Reading the interface between a minibinder and a CARD domain-containing protein

The target is a CARD domain-containing protein from Scleropages formosus, and the sequence may be just one domain of it: EILRPACLFVEDHMMEIIEKVKQVQPIADELHSEGLISDDEHSKICAPGTSELKMRKLYRSLERGGTSVKTAFYRLLIKHEADLFTDLGKQFCHLTFSQPLVAFI

The starting design is a 64-residue minibinder: QGFSKDDIKEIILLLKIAAKIYKEAKKNGDDSEEAKAFIRMQIAVIIDFIRRIIRRRRRRRRKQ

Structure prediction before any mutation:
Amino acid sequence: EILRPACLFVEDHMMEIIEKVKQVQPIADELHSEGLISDDEHSKICAPGTSELKMRKLYRSLERGGTSVKTAFYRLLIKHEADLFTDLGKQFCHLTFSQPLVAFI
Amino acid sequence: QGFSKDDIKEIILLLKIAAKIYKEAKKNGDDSEEAKAFIRMQIAVIIDFIRRIIRRRRRRRRKQ
Repeated sequence: EILRPACLFVEDHMMEIIEKVKQVQPIADELHSEGLISDDEHSKICAPGTSELKMRKLYRSLERGGTSVKTAFYRLLIKHEADLFTDLGKQFCHLTFSQPLVAFI
Repeated sequence: QGFSKDDIKEIILLLKIAAKIYKEAKKNGDDSEEAKAFIRMQIAVIIDFIRRIIRRRRRRRRKQ
């Protein structure tokens, strides 16, 4: 319930996160060490050669794991991709509406 | 008790990022319910992390 917005963030920003996350290996390693993904899942996430392909595999694990894995991923995104999170978090929380239009000129 | 330095560093980082976003919202005059809801969500995520740390300790003890 209280964690639902974190799950919505992960779900709603899937394509941008897949495209922009580069620190996939550290995130996958921590999910694995926390017992949130299996050895098989970890191997499948780490095998592809590009960060985008790794992230697509990781999202399959998020869909399987539901709230528990998505909430951990949300937290790990902040830890490993803080700049990306800050940009997306402003949009998710409607904070970008406060930016002056002049900044875009 | 039972919290590693790495766990504490992660909690502090979560707080710093939340504070950064909240300060930018206040600087831009955005004192909305959305900004307050964001802070509540970040606190909830931190509490969830603390609960996971506690559960992780219990699991390791049972494996012995």

The site is mostly helical, taking in the target's Tyr74, Arg75, Ile78, Lys79 and Phe85, along with residues near the start of the chain, from Ile2 to Ala6. The binder lays two helices against it. All structures and binding outcomes here come from computation, and none has been measured. Each step mutates the parent, meaning the best design so far, and is compared with it.

The first step changes Ile21 to Gln, Glu24 to Ser and Ala37 to Glu. The predicted effect on binding is negative. On the binder's first helix, Ile21 packs against the target's Phe85 and Thr86, and Glu24 forms a salt bridge with target Lys90. Neither replacement keeps a steady contact, and Glu37 on the second helix adds none. Losing nonpolar packing and a charge pair together plausibly explains the decline, and the parent stays.

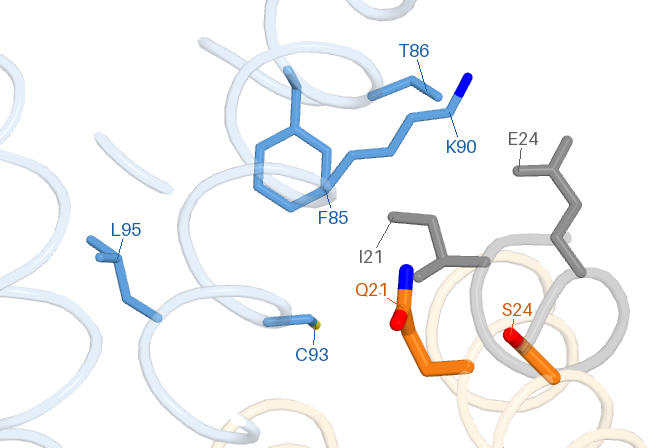
Ile21 to Gln and Glu24 to Ser near target Phe85, Thr86 and Lys90, with old side chains gray, new ones orange and target residues blue. Only one of the repeated predictions is pictured each time, with dashes for its possible hydrogen bonds; the text follows the consensus of the predictions, so the two can differ.

The next step combines Asp30 to Ile, Ala37 to Glu and Met41 to Phe, for a predicted gain in binding. In the binder's loop, Asp30 only grazes the target, whereas Ile30 packs on its Cys93, His94 and Ser98. Glu37 now rests on target Phe97. On the second helix, Phe41 keeps methionine's contacts with target Pro5 and Ala6 and trades Phe92 for Tyr74. Added nonpolar contact probably helps, though no single mutation can take the credit. All three are carried forward.

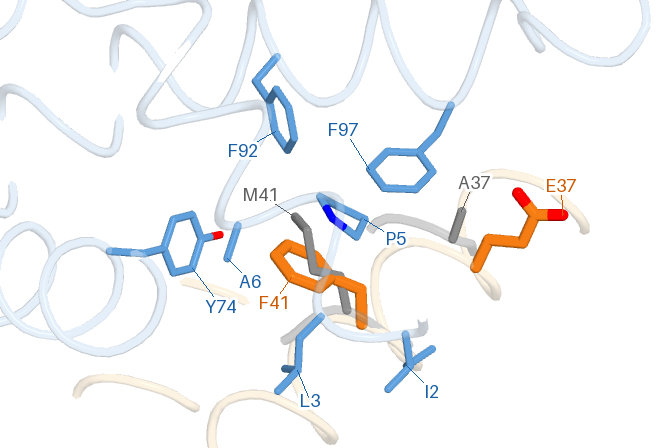
Met41 to Phe and Ala37 to Glu, with target Pro5, Ala6, Tyr74 and Phe97.

For Ala25 to Asn, on the first helix, the binding outlook is likely positive. The alanine scarcely reaches target Cys93, while asparagine hydrogen-bonds to the backbone of the target's Gly89, Lys90, Phe92 and Cys93. An amide can both donate and accept hydrogen bonds, which may be why it suits exposed backbone. Asn25 joins the parent.

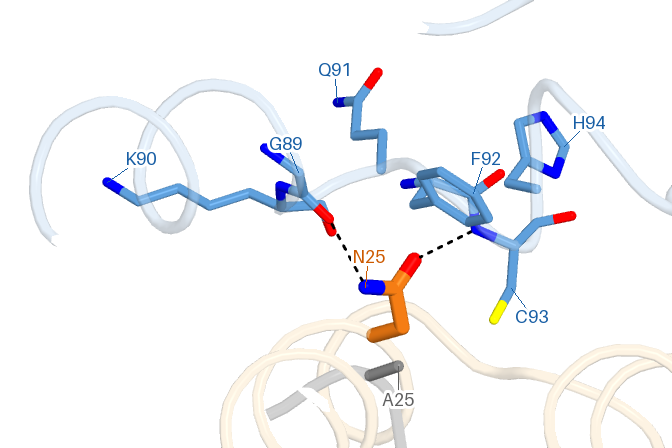
Ala25 to Asn beside the target stretch from Gly89 to His94.

Ala44 to Leu, on the second helix, has essentially no predicted effect on binding. Both side chains pack on target Ile2, so the larger one finds no new partner. Elsewhere, binder Glu24 regains its salt bridge while Asn25 loses two backbone hydrogen bonds, changes that may offset each other. The parent is kept.

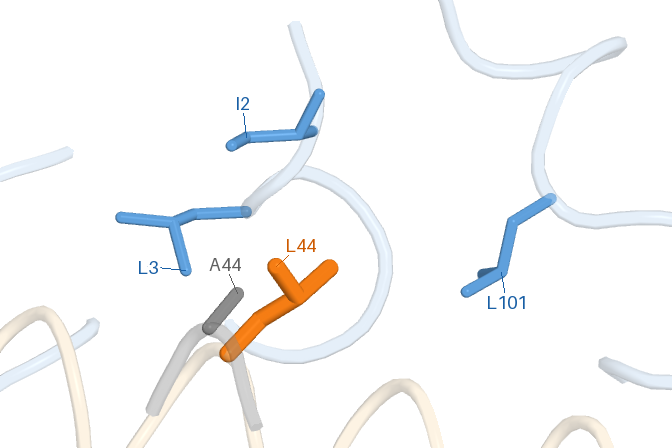
Ala44 to Leu next to target Ile2 and Leu3.

The effect of Glu34 to Gln, Glu37 to Val and Asp48 to Met on predicted binding is strongly negative. In the parent, both binder glutamates lie against target Phe97, Glu34 also hydrogen-bonds to target Ser98, and Asp48 packs on target Leu3. The variant cannot be placed on the target with confidence, so there are no new contacts to read. Removing three acidic groups from an already basic binder may matter, but that is conjecture. None is kept.

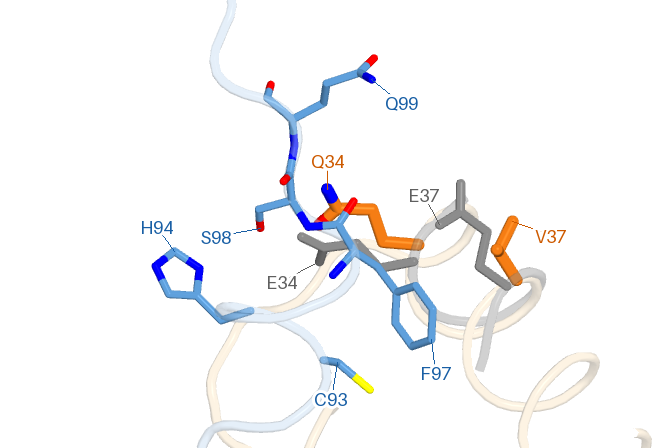
Glu34 to Gln and Glu37 to Val, laid onto the parent's pose near target Phe97 and Ser98.

Glu10 to Lys is a large predicted loss for binding. From the first helix, Glu10 forms salt bridges with the target's Arg75 and Lys79, although it also lies near the target's acidic Glu30. Lysine pairs with Glu30, but gives up both original bridges and puts a positive charge beside Lys79. The two basic residues appear to dominate this patch, and Glu10 stays.

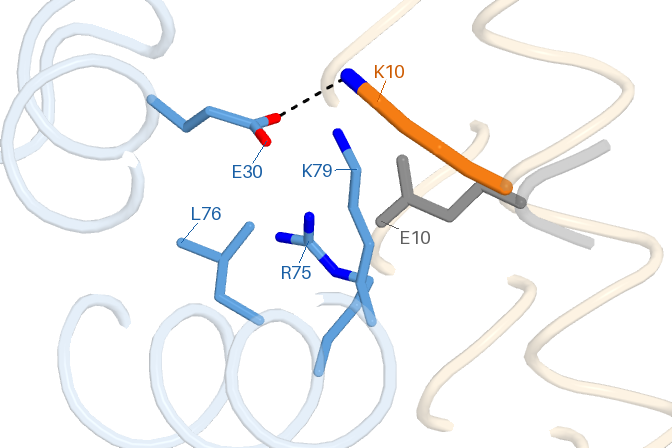
Glu10 to Lys among target Glu30, Arg75 and Lys79.

With Asn25 to Asp, Ile30 to Glu and Arg52 to Phe, the binding outlook is likely much poorer. Asp25 holds none of asparagine's backbone hydrogen bonds, perhaps because a carboxylate cannot donate to carbonyl oxygens. The binder's new Glu30 only brushes target His94. On the second helix, Phe52 packs on target Glu34 but lacks arginine's hydrogen bond to the backbone of target Ser68. Either loss of hydrogen bonding could contribute, and the parent stands.

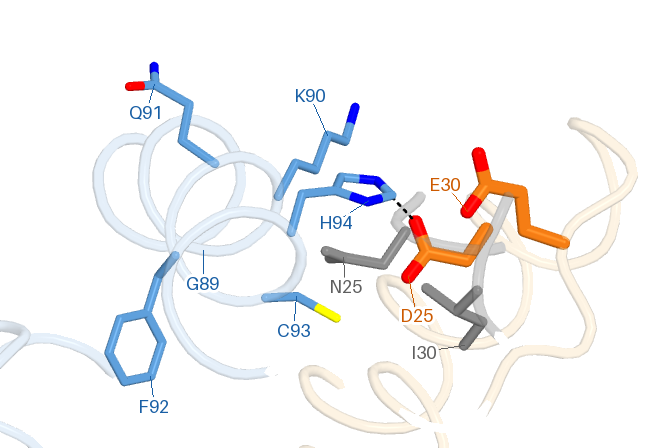
Asn25 to Asp and Ile30 to Glu near target Gly89 through His94.

Ile30 to Arg, Phe41 to His and Phe49 to Thr are predicted to be highly unfavorable together. In the parent, Ile30 makes little contact, but Phe41 nestles among the target's Leu3, Pro5, Ala6, Tyr74 and Phe92, and Phe49, further along the second helix, lies against target Arg75. No reliable complex emerges for the variant. Making both rings smaller and more polar may remove important packing, and the set is dropped.

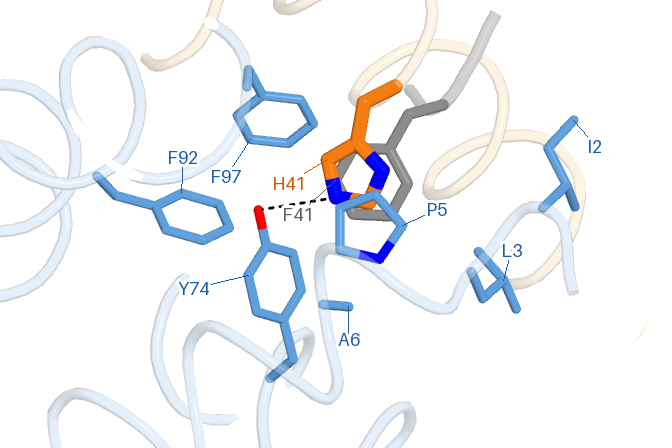
Phe41 to His amid target Leu3, Pro5, Ala6, Tyr74 and Phe92.

The modelled effect of Phe41 to Tyr, Gln42 to Asn and Asp48 to Thr is sharply negative. Tyrosine adds a hydroxyl in largely nonpolar surroundings, asparagine shortens a side chain that only just reaches target Tyr74, and threonine replaces the residue resting on target Leu3. The variant's position on the target is too uncertain to test these explanations, so the parent continues unchanged.

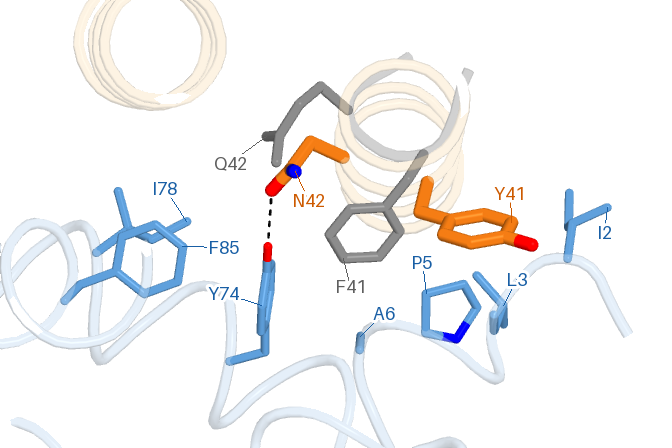
Phe41 to Tyr and Gln42 to Asn near target Pro5, Ala6 and Tyr74.

Phe41 to Met, Asp48 to Glu and Phe49 to Thr make a heavy predicted loss for binding. Again there is no trustworthy arrangement to inspect. Met41 packs against the target in the starting design, so methionine alone seems unlikely to explain this. Suspicion also falls on the altered side chains facing target Leu3 and Arg75. All three mutations are discarded.

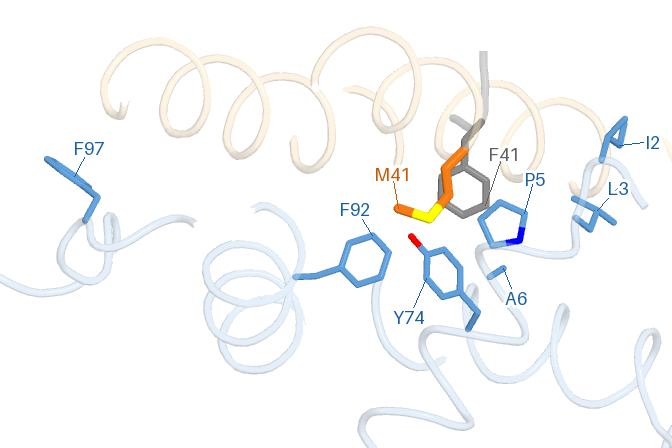
Phe41 to Met, with target Pro5, Ala6, Tyr74 and Phe92.

For Arg40 to Glu, Phe41 to Trp and Phe49 to Trp, the binding outlook is likely very negative. Arg40 hardly meets target Ile2 in the parent, while both phenylalanines are packed against the target. The variant yields no dependable complex. Tryptophan may be too bulky at either position, although the charge reversal cannot be ruled out. The parent is retained.

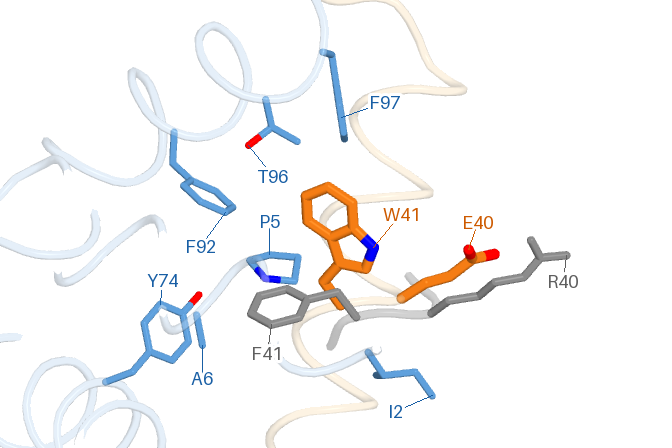
Phe41 to Trp and Arg40 to Glu near target Ile2, Pro5 and Tyr74.

The combination of Leu13 to His, Glu34 to Lys and Ala44 to Leu is predicted to be favorable. On the first helix, Leu13 packs on the target's Ile78 and Lys79; histidine keeps the Ile78 contact and adds a hydrogen bond to its backbone. Lys34 packs on target Phe97 and Ser98, and Leu44 stays on target Ile2, while binder Asn25 loses some hydrogen bonds. Since Leu44 alone changes little, His13 or Lys34 is the likelier source of the gain. All three enter the parent.

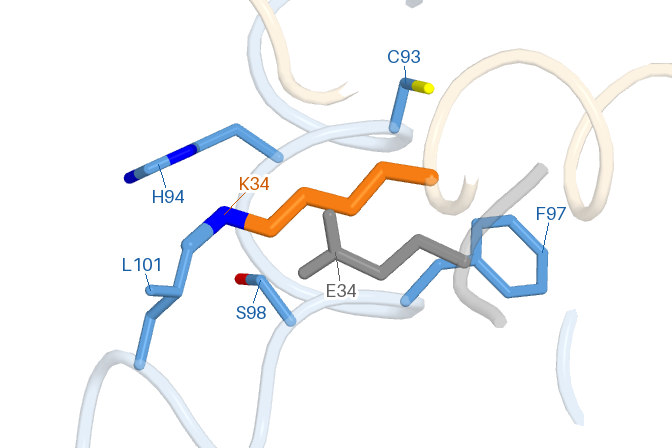
Glu34 to Lys beside target Phe97 and Ser98.

The computed effect of Phe49 to Tyr on binding is strongly negative. Both rings pack on target Arg75, and they differ by just a hydroxyl. Distant contacts disappear, including binder Glu37 with target Phe97 and binder Phe38 with target Phe92, which hints that the binder sits differently. The local contacts do not explain so large a drop. Phe49 stays.

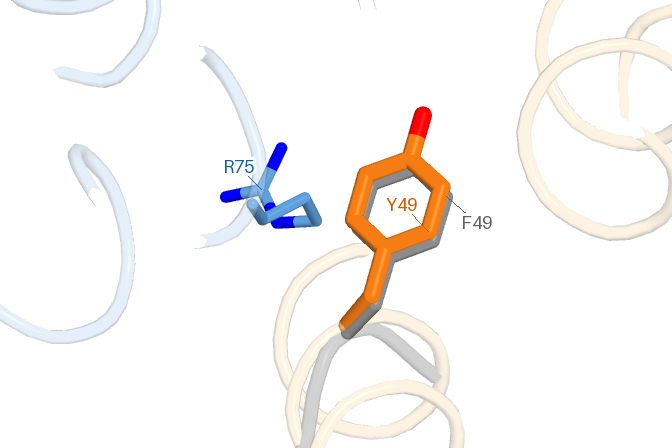
Phe49 to Tyr against target Arg75.

Ile53 to Ala is a predicted loss for binding. Neither residue makes steady contact with the target from this position on the second helix, and the only new contact is binder Arg56 with target Glu34. The interface offers no clear explanation, though isoleucine may support the binder's own structure. It is retained.

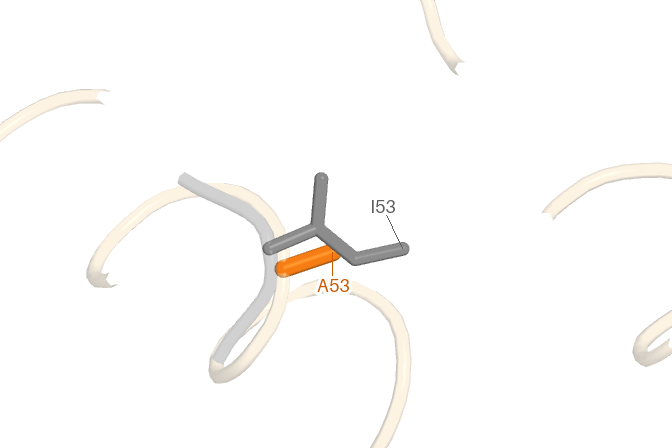
Ile53 to Ala, with no target residue close enough to be drawn.

For Ile17 to Val, Asn28 to Asp and Val45 to Ile, the binding outlook is likely neutral. On the first helix, Val17 still packs on the target's Ile78 and Phe85 but no longer reaches Ala82, and Asp28 gives up a marginal contact with target Lys90. On the second, Ile45 meets target Tyr74 just as valine does. The main nonpolar contacts survive, which probably explains the similar result. The parent stays.

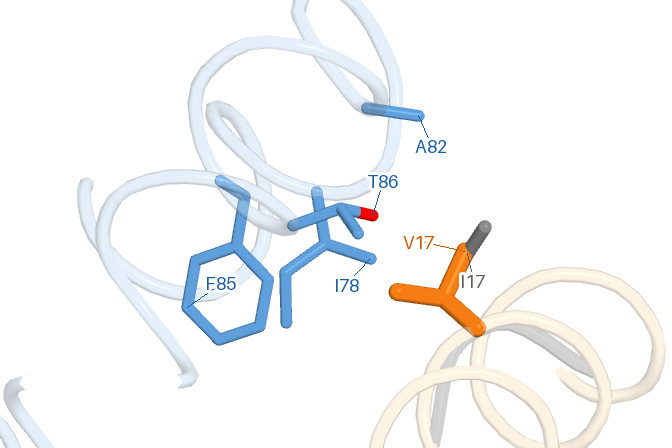
Ile17 to Val facing target Ile78, Ala82 and Phe85.

Phe49 to Val is predicted to be very unfavorable. Valine still touches target Arg75, but binder Glu10 loses its salt bridge to target Lys79, and a new bridge from binder Arg52 to target Glu34 apparently fails to compensate. Taken with the tyrosine result, this suggests that phenylalanine's particular shape and nonpolar character matter more than simply reaching the arginine. The mutation is dropped.

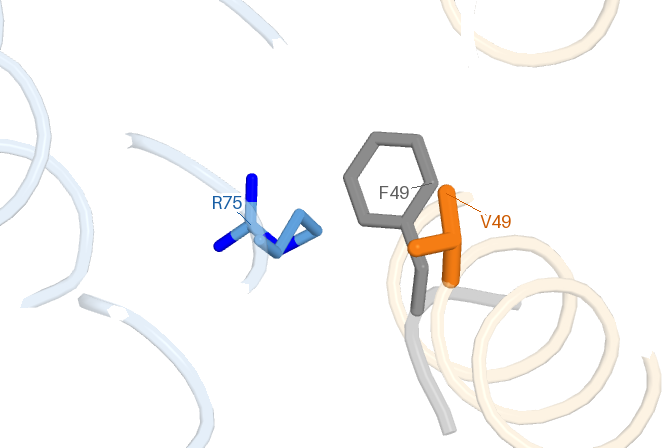
Phe49 to Val beside target Arg75.

The predicted effect of Glu24 to Ser is neutral. Serine loses both the packing and the salt bridge with target Lys90, so that pair seems dispensable, as solvent-exposed charge pairs often are. This points toward Ile21 to Gln as the costly mutation in the first step, although the parent there is different. Glu24 is kept.

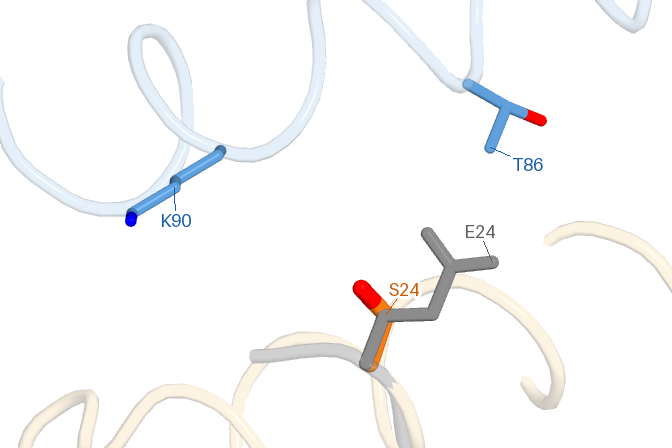
Glu24 to Ser near target Thr86 and Lys90.

The best design overall carries Leu13 to His, Ala25 to Asn, Asp30 to Ile, Glu34 to Lys, Ala37 to Glu, Met41 to Phe and Ala44 to Leu. It has a confidently modelled interface and is predicted to bind far better than the start. Its sequence is: QGFSKDDIKEIIHLLKIAAKIYKENKKNGIDSEKAKEFIRFQILVIIDFIRRIIRRRRRRRRKQ

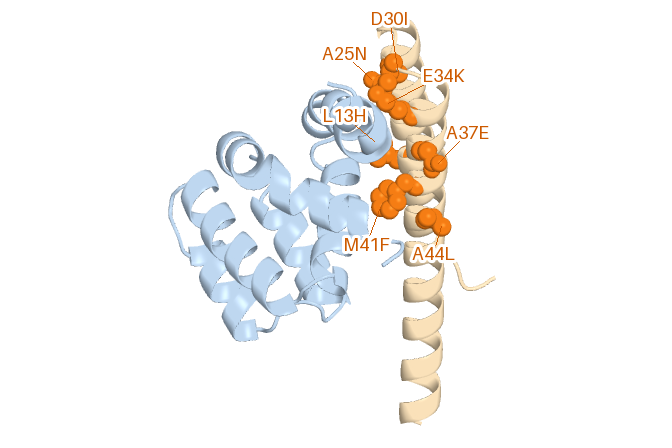
The whole final complex, with the target pale blue, the binder pale orange and side chains that differ from the start as orange spheres.

For this target, the predictions favor a nonpolar center with well-placed polar groups around it. The binder's Leu14, Ile17 and Ile21 cover the target's Ile78 and Phe85, Phe38 and Phe41 pack among its Pro5, Ala6, Tyr74, Phe92 and Phe97, and Ile30 meets its Cys93 and His94. Phenylalanine looks preferable at binder position 41, though it is never tested alone. The clearest preferences are for an acid at position 10, facing target Arg75 and Lys79, and phenylalanine at 49, against Arg75. Side chains that hydrogen-bond to target backbone also appear useful at 13 and 25, although Asn25's bonds are no longer steady in the final model.

The predictions argue against a positive charge at binder position 10, tyrosine or valine at 49, and trimming Ile53 to alanine. Replacing Ile21 or Asp48 also looks risky, on evidence from combined mutations only. Positions 24 and 44 appear more forgiving, as do small aliphatic swaps at 17 and 45.